# Side-chain swaps in a nanobody against 6-phosphogluconolactonase

Our target is 6-phosphogluconolactonase from Alphaproteobacteria: MRCSPPTVTLGTAKRKKFKMNNIRVIKKDSRDALLTTLLADIMAGLSNAVATRDQASMLLSGGTSPGALYQMMAQQEFDWDKVWFGLSDERWVAPDHADSNEKLVHDTLLRQKAAAAHFIGLKSLEEDIVKGADLSNHALEDLPSPYDITLLGMGLDGHTASLFPDSPDTPAALAADALSLCHPIRRGAGETPRISMTRNALLNSGEIKLLIYGDEKWAVFEQARQQISNHQPVSHILNQTQTPVTLYWAP

Our starting nanobody, numbered sequentially along its chain, is: QWQLVESGGGLVQAGGSLRLSCTASGFAVSRYAMGWYRQTAGNEREWVAFIFPNGKTIYADSVKGRFTISRDNAKNTVYLQMNSLKPEDTAVYYCATLSGPGGTGRDYEDYWGQGTPVTVSS

The predicted pose of the binder on its target:
Amino acid sequence: MRCSPPTVTLGTAKRKKFKMNNIRVIKKDSRDALLTTLLADIMAGLSNAVATRDQASMLLSGGTSPGALYQMMAQQEFDWDKVWFGLSDERWVAPDHADSNEKLVHDTLLRQKAAAAHFIGLKSLEEDIVKGADLSNHALEDLPSPYDITLLGMGLDGHTASLFPDSPDTPAALAADALSLCHPIRRGAGETPRISMTRNALLNSGEIKLLIYGDEKWAVFEQARQQISNHQPVSHILNQTQTPVTLYWAP
Amino acid sequence: QWQLVESGGGLVQAGGSLRLSCTASGFAVSRYAMGWYRQTAGNEREWVAFIFPNGKTIYADSVKGRFTISRDNAKNTVYLQMNSLKPEDTAVYYCATLSGPGGTGRDYEDYWGQGTPVTVSS
Repeated sequence: MRCSPPTVTLGTAKRKKFKMNNIRVIKKDSRDALLTTLLADIMAGLSNAVATRDQASMLLSGGTSPGALYQMMAQQEFDWDKVWFGLSDERWVAPDHADSNEKLVHDTLLRQKAAAAHFIGLKSLEEDIVKGADLSNHALEDLPSPYDITLLGMGLDGHTASLFPDSPDTPAALAADALSLCHPIRRGAGETPRISMTRNALLNSGEIKLLIYGDEKWAVFEQARQQISNHQPVSHILNQTQTPVTLYWAP
Repeated sequence: QWQLVESGGGLVQAGGSLRLSCTASGFAVSRYAMGWYRQTAGNEREWVAFIFPNGKTIYADSVKGRFTISRDNAKNTVYLQMNSLKPEDTAVYYCATLSGPGGTGRDYEDYWGQGTPVTVSS
């Protein structure tokens, strides 16, 4: 493994929670320059995985931020048949729904040269997310792990993936002893349920790449990296020594 | 465009056997998680068995030991061998995939076959 965990032998764990050895920050002046850098870093990571293990795996994020990145990846010459994509999270909607992350990935990434890549989604065909999540956990066993790269975003509420602070399901998905790879995230009446990879599954990665834009999200990141809090679920990703995290930020 | 076409349903006595077939077109069954759902009147569809690209199989508890899923890549076909059938196995059985090939204009219904009814009489 290229990246070793930091040696943490000093004092109590609480007094050492500020050790941020595994968070790198890449700032660029523009979003285009940032995505160009992020693309190069992703392709290098996938290339290393293929050279080392004859396969590569990556978890993808939804939302508006990564769509351009996925279109750029789709155009790259690469041995895509050796690449396995999964999702960090999903909306519990039909795969052809406008809000589906699977639809986004098929519409932007799994095209052109990258059409040969493998994909394992999180939405099963059940209407009941609890029953569907059981099948999704089985399907994820087919996704090579540890994941070589996990791409995440972050919301202004400090959520990452679909680990929302206002969901009663989120504490179980963040728990250090959680055994499942993915977990239902229900937010209340009238809200579309989500399914999210658990904290433990996300940290089972060679590296995590966090993509955020703007001063408001920068401020949330700076606050969240100071201490672990269930009020900012991303803090669980930022305040750990298991998995290297790189922040990609532009205004 | 991809399609899933089921066959092999029918009426069978309790304790009997039936083999369902699902032939895919537009994609290779070996590249996707393929399986079977069933639906009884007034209920949601529930998964029954799946076979994954790596060849792993899973079964719902209600059918373990009685049903076997398999595939024949040369025929691009997935099978569900149903043995020791019980009246509670009576349902419409649907072939399905958890995901499909990229870049297609797929509707939700394209993830499913048309359904093949199975009736198990006592």

Every structure and effect here comes from a computed prediction, not a measurement.

## Arg31→Lys/Phe52→Val

We begin with Arg31→Lys/Phe52→Val, and the direction of predicted binding is sharply downward. Beforehand, Arg31 in CDR1 forms a salt bridge with target Asp81 and hydrogen-bonds to the backbone of target Ala116. Phe52 in CDR2 rests against target His138 and Ala139. The mutant cannot be placed reliably, so we cannot say which contacts fail. We keep the starting design.

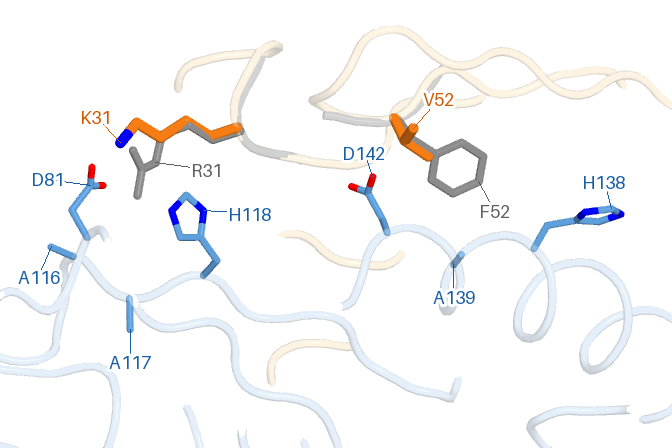
Arg31→Lys/Phe52→Val is overlaid on the earlier pose near target Asp81 and His138, with old side chains gray, new ones orange and target residues blue. Only one of the repeated predictions is pictured each time, with dashes for its possible hydrogen bonds; the discussion ignores those that don't recur across predictions.

## Ile58→Phe/Ser99→Ile

The Ile58→Phe/Ser99→Ile mutant is predicted to be a far worse binder than the running best. Ile58 in CDR2 lies against target His138, while Ser99 in CDR3 only grazes target Glu102 and Phe119. Both swaps add bulk, but without a trustworthy pose, crowding is only a guess.

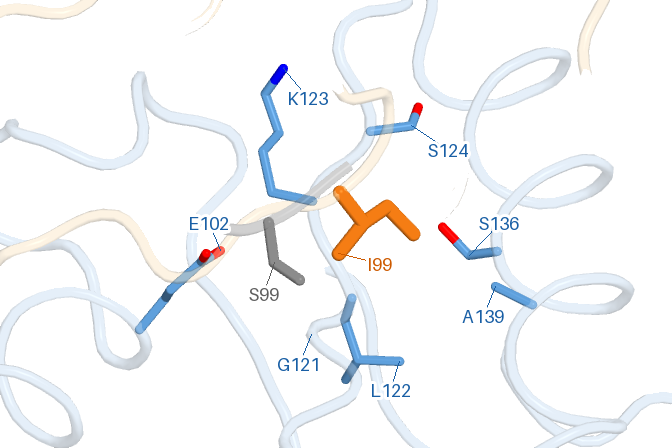
Ser99→Ile is shown with target Glu102, Gly121 and Lys123.

## Asn54→Arg

The model says Asn54→Arg greatly strengthens the interface. In CDR2, asparagine touches and hydrogen-bonds to target Asp142. Arginine bonds to that residue too, now through backbone groups on both sides, and its long side chain also reaches target Trp84 and Pro144. This broader contact probably outweighs the hydrogen bonds lost at binder Tyr37 and Tyr111. The mutant becomes the running best.

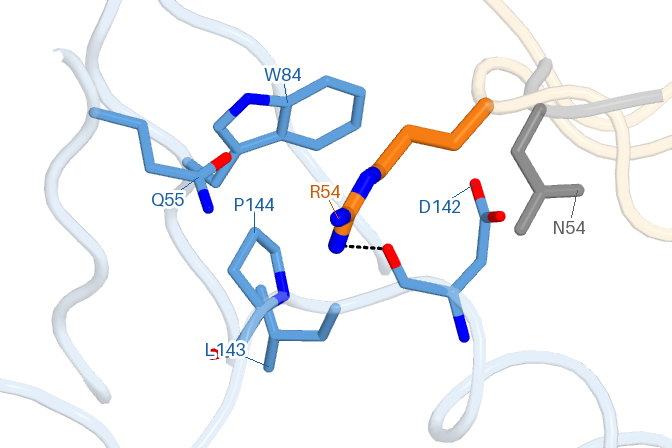
Asn54→Arg is shown with target Trp84, Asp142 and Pro144.

## Ser99→Val/Tyr108→Glu

The computed effect of Ser99→Val/Tyr108→Glu on binding is strongly detrimental. In CDR3, Val99 picks up contact with target Lys123. But Tyr108 had covered target Ala94, Pro95 and Leu125, with hydrogen bonds to Asp96 and Leu125. Glutamate gives these up and sits near target Glu127, so repulsion between like charges plausibly contributes. We keep neither swap.

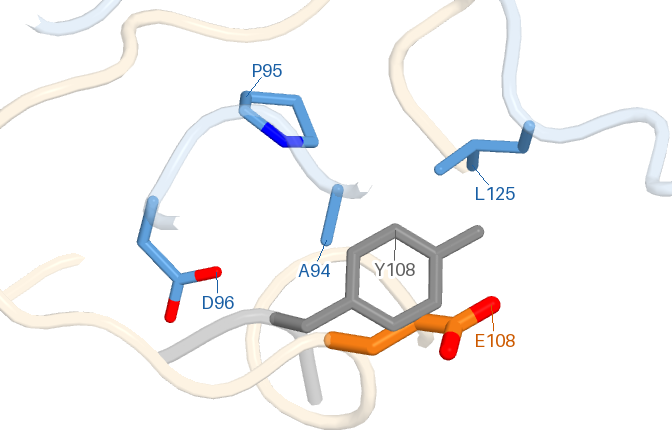
Tyr108→Glu is shown with target Ala94, Pro95, Asp96 and Leu125.

## Arg31→Lys/Phe52→Tyr

With Arg31→Lys/Phe52→Tyr, modelled binding comes out much weaker than for the running best. Tyr52 preserves the ring's contacts with target Ala139 and Asp142. Lys31, though still positive, loses the salt bridge to target Asp81 and the bonds to the target backbone at Ala116 and Ala117. This suggests that arginine's branched tip, which can donate several hydrogen bonds at once, offers more than charge.

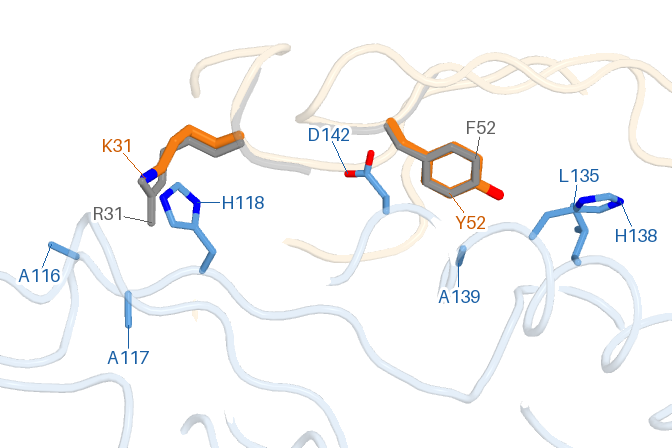
Arg31→Lys/Phe52→Tyr is shown with target Ala116, Ala117, Ala139 and Asp142.

## Arg31→Gln/Lys56→Tyr

If the binder acquires Arg31→Gln/Lys56→Tyr, the complex is expected to be much less stable. Gln31 finds no lasting partner. Tyr56 in CDR2 hydrogen-bonds to target His138 and stays against target Glu141, but cannot replace lysine's salt bridge there. Either lost charge pair could be responsible, and the running best stands.

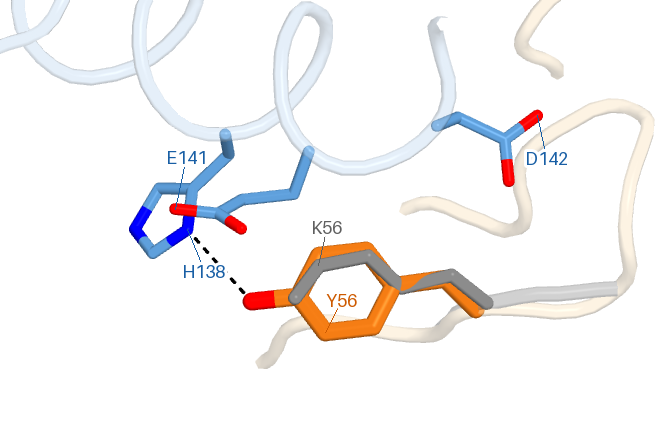
Lys56→Tyr is shown with target His138, Glu141 and Asp142.

## Arg31→Asn/Tyr111→Phe

For Arg31→Asn/Tyr111→Phe, predicted binding heads steeply downward. Phe111 in CDR3 meets target Pro95 and Leu125 just as tyrosine does. The short, neutral Asn31 loses arginine's bonds and merely brushes target His118 and Phe119. That makes position 31 the likelier cause, although binder Tyr108 also loses its bond to target Asp96.

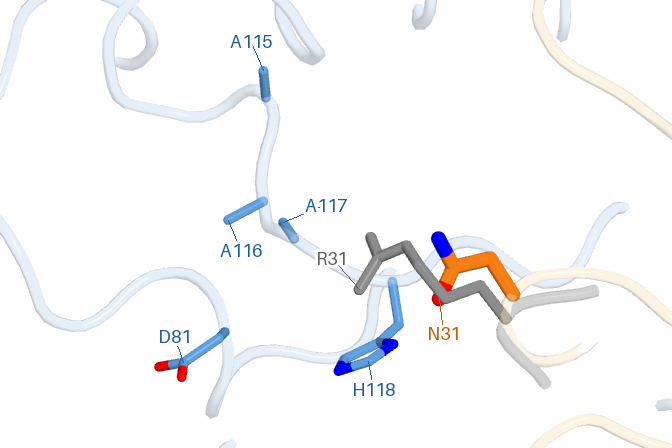
Arg31→Asn is shown with target Asp81, Ala116, Ala117 and His118.

## Pro53→Ile/Arg106→Trp

The Pro53→Ile/Arg106→Trp mutant is predicted to be a better binder than the running best. Pro53 in CDR2 contacts only target Trp84. Isoleucine adds target Ile120 and Asp142, and its backbone hydrogen-bonds to Asp142, plausibly using the amide hydrogen that proline lacks. In CDR3, position 106 only skims target Asp96 before and after. The contacts point toward Ile53, but the swaps are not tested separately. We carry both forward.

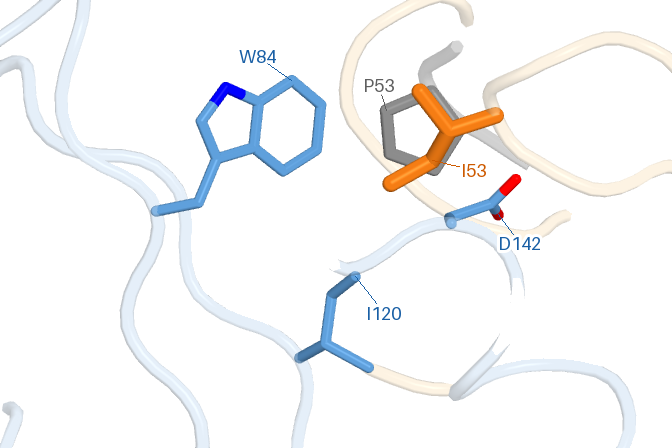
Pro53→Ile is shown with target Trp84, Ile120 and Asp142.

## Ile53→Arg/Gly100→Thr

According to the model, Ile53→Arg/Gly100→Thr greatly weakens the interface. Arg53 retains target Trp84 and Asp142 but loses the hydrophobic contact with Ile120. Gly100 in CDR3 bonds to target His106 through its backbone; threonine bonds to His106 and to the target backbone at Phe119. Meanwhile, binder Arg31 lets go of the target backbone, and binder Arg54 leaves Trp84. The new bonds may come at their neighbours' expense, and we keep neither swap.

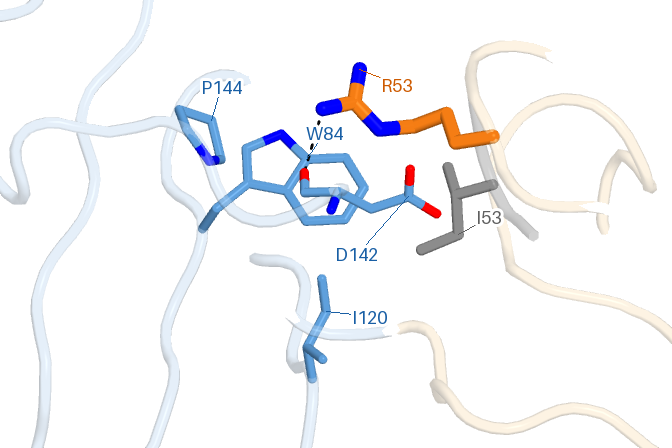
Ile53→Arg is shown with target Trp84, Ile120, Asp142 and Pro144.

## Asp107→Thr

The predicted effect of Asp107→Thr on binding is about neutral. Asp107 in CDR3 sits near another negative charge, target Asp96. Threonine removes that pairing but makes hardly any contact. Perhaps the repulsion costs little to begin with. The running best keeps Asp107.

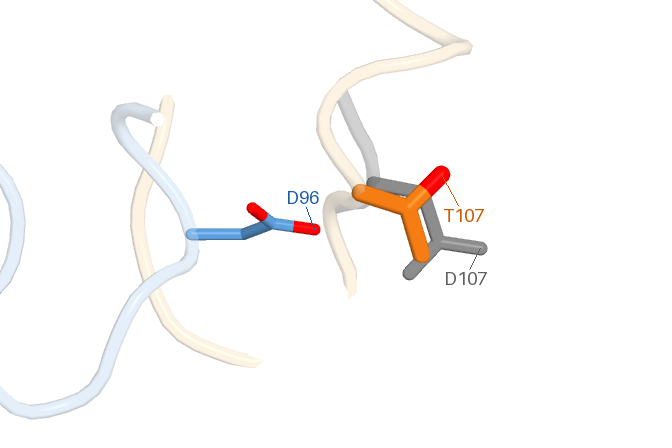
Asp107→Thr is shown with target Asp96.

## Leu98→Phe/Tyr108→Ser

With Leu98→Phe/Tyr108→Ser, computed binding comes out stronger than for the running best. Leu98 in CDR3 touches target Ser124 and Leu135, and the larger phenylalanine extends to Ser136 and Ala139 on the target helix. Ser108 gives up target Ala94 and Leu125, but keeps Pro95 and adds a side-chain hydrogen bond to Asp96. Fuller packing and the new bond may both help, and position 108 apparently needs no ring here. This is our new running best.

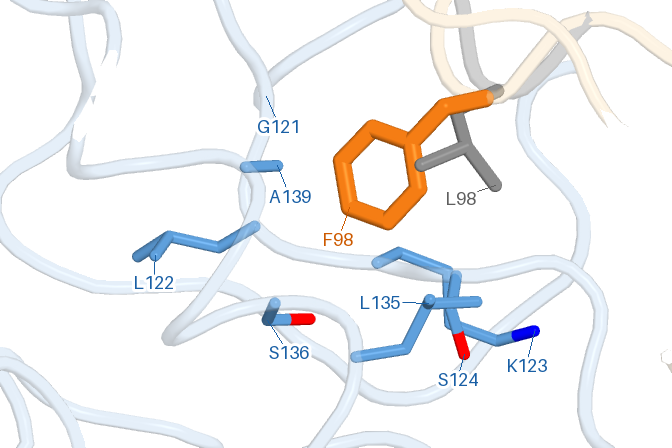
Leu98→Phe is shown with target Ser124, Leu135, Ser136 and Ala139.

## Arg31→Asp/Gly100→Ile

Give the binder Arg31→Asp/Gly100→Ile, and the complex is expected to be less stable. Ile100 preserves the backbone bonds to target Glu102 and His106 and gains contact with target Pro95. Asp31, however, reverses the charge that paired with target Asp81 and loses arginine's hydrogen bonds. The added packing seems too little to compensate, so we move on without either swap.

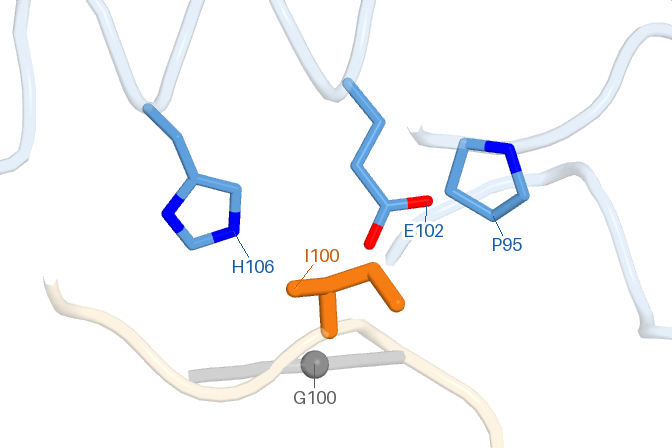
Gly100→Ile is shown with target Pro95, Glu102 and His106.

## Arg54→Asn/Trp106→Lys

Next is Arg54→Asn/Trp106→Lys, and the direction of predicted binding is sharply downward. Asn54 still hydrogen-bonds to target Asp142 but no longer nestles against it. Trp106, which by now lies on target Pro95 and Asp96, gives way to a lysine with no persistent contact. The earlier single swap at 54 suggests that losing arginine matters, and losing the ring may add to the cost.

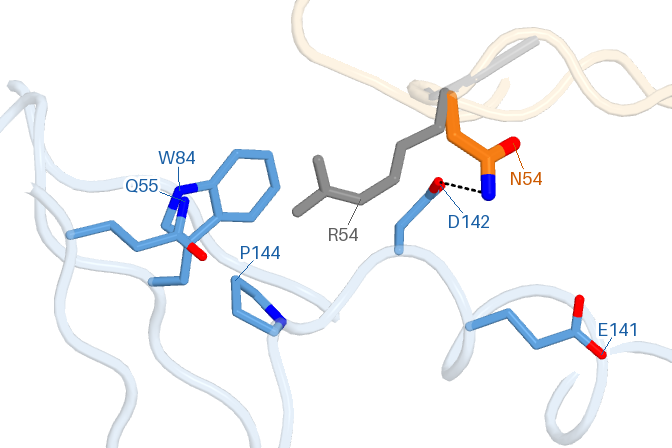
Arg54→Asn is shown with target Trp84, Asp142 and Pro144.

## Ser99→Asn

The Ser99→Asn mutant is predicted to be about as good a binder as the running best. Asparagine keeps serine's bond to the backbone of target Gly121, adds one to target Glu102 and touches target Phe119. Binder Ser108 loses its side-chain bond to target Asp96, so gains and losses may cancel. Ser99 stays.

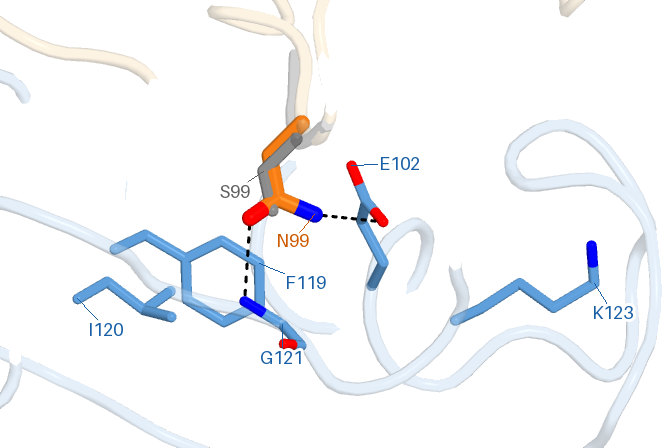
Ser99→Asn is shown with target Glu102, Phe119 and Gly121.

## What this target wants

The overall best carries Pro53→Ile/Asn54→Arg/Leu98→Phe/Arg106→Trp/Tyr108→Ser. Its interface is confidently modelled, and it is predicted to bind far better than the start.

Its sequence is: QWQLVESGGGLVQAGGSLRLSCTASGFAVSRYAMGWYRQTAGNEREWVAFIFIRGKTIYADSVKGRFTISRDNAKNTVYLQMNSLKPEDTAVYYCATFSGPGGTGWDSEDYWGQGTPVTVSS

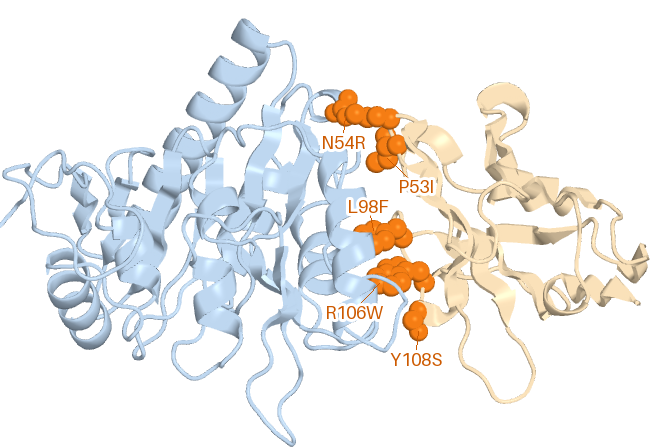
The final complex shows the target in pale blue and the binder in pale orange, with side chains that differ from the start as orange spheres.

In CDR2, the predictions favor arginine at binder position 54 against target Asp142, the only gain traced to a single swap. Beside it they favor hydrophobic Ile53 against target Trp84 and Ile120, an aromatic ring at 52 against the target helix, and positive Lys56 opposite target Glu141. In CDR1 they favor Arg31, linking target Asp81 and the nearby backbone. Every mutant replacing it fares worse, though each also carries a second swap.

In CDR3, the favored design sets aromatic Phe98 against target Leu135 and Ala139, with Trp106 and small, polar Ser108 at target Pro95 and Asp96. Binder Tyr111 and framework Trp112 cover target Leu125.

The predictions argue against giving up the salt bridges, placing acidic side chains at binder positions 31 or 108, or putting branched hydrophobic ones at 99, although all these warnings come from paired swaps. They also suggest judging each new hydrogen bond by what it displaces elsewhere.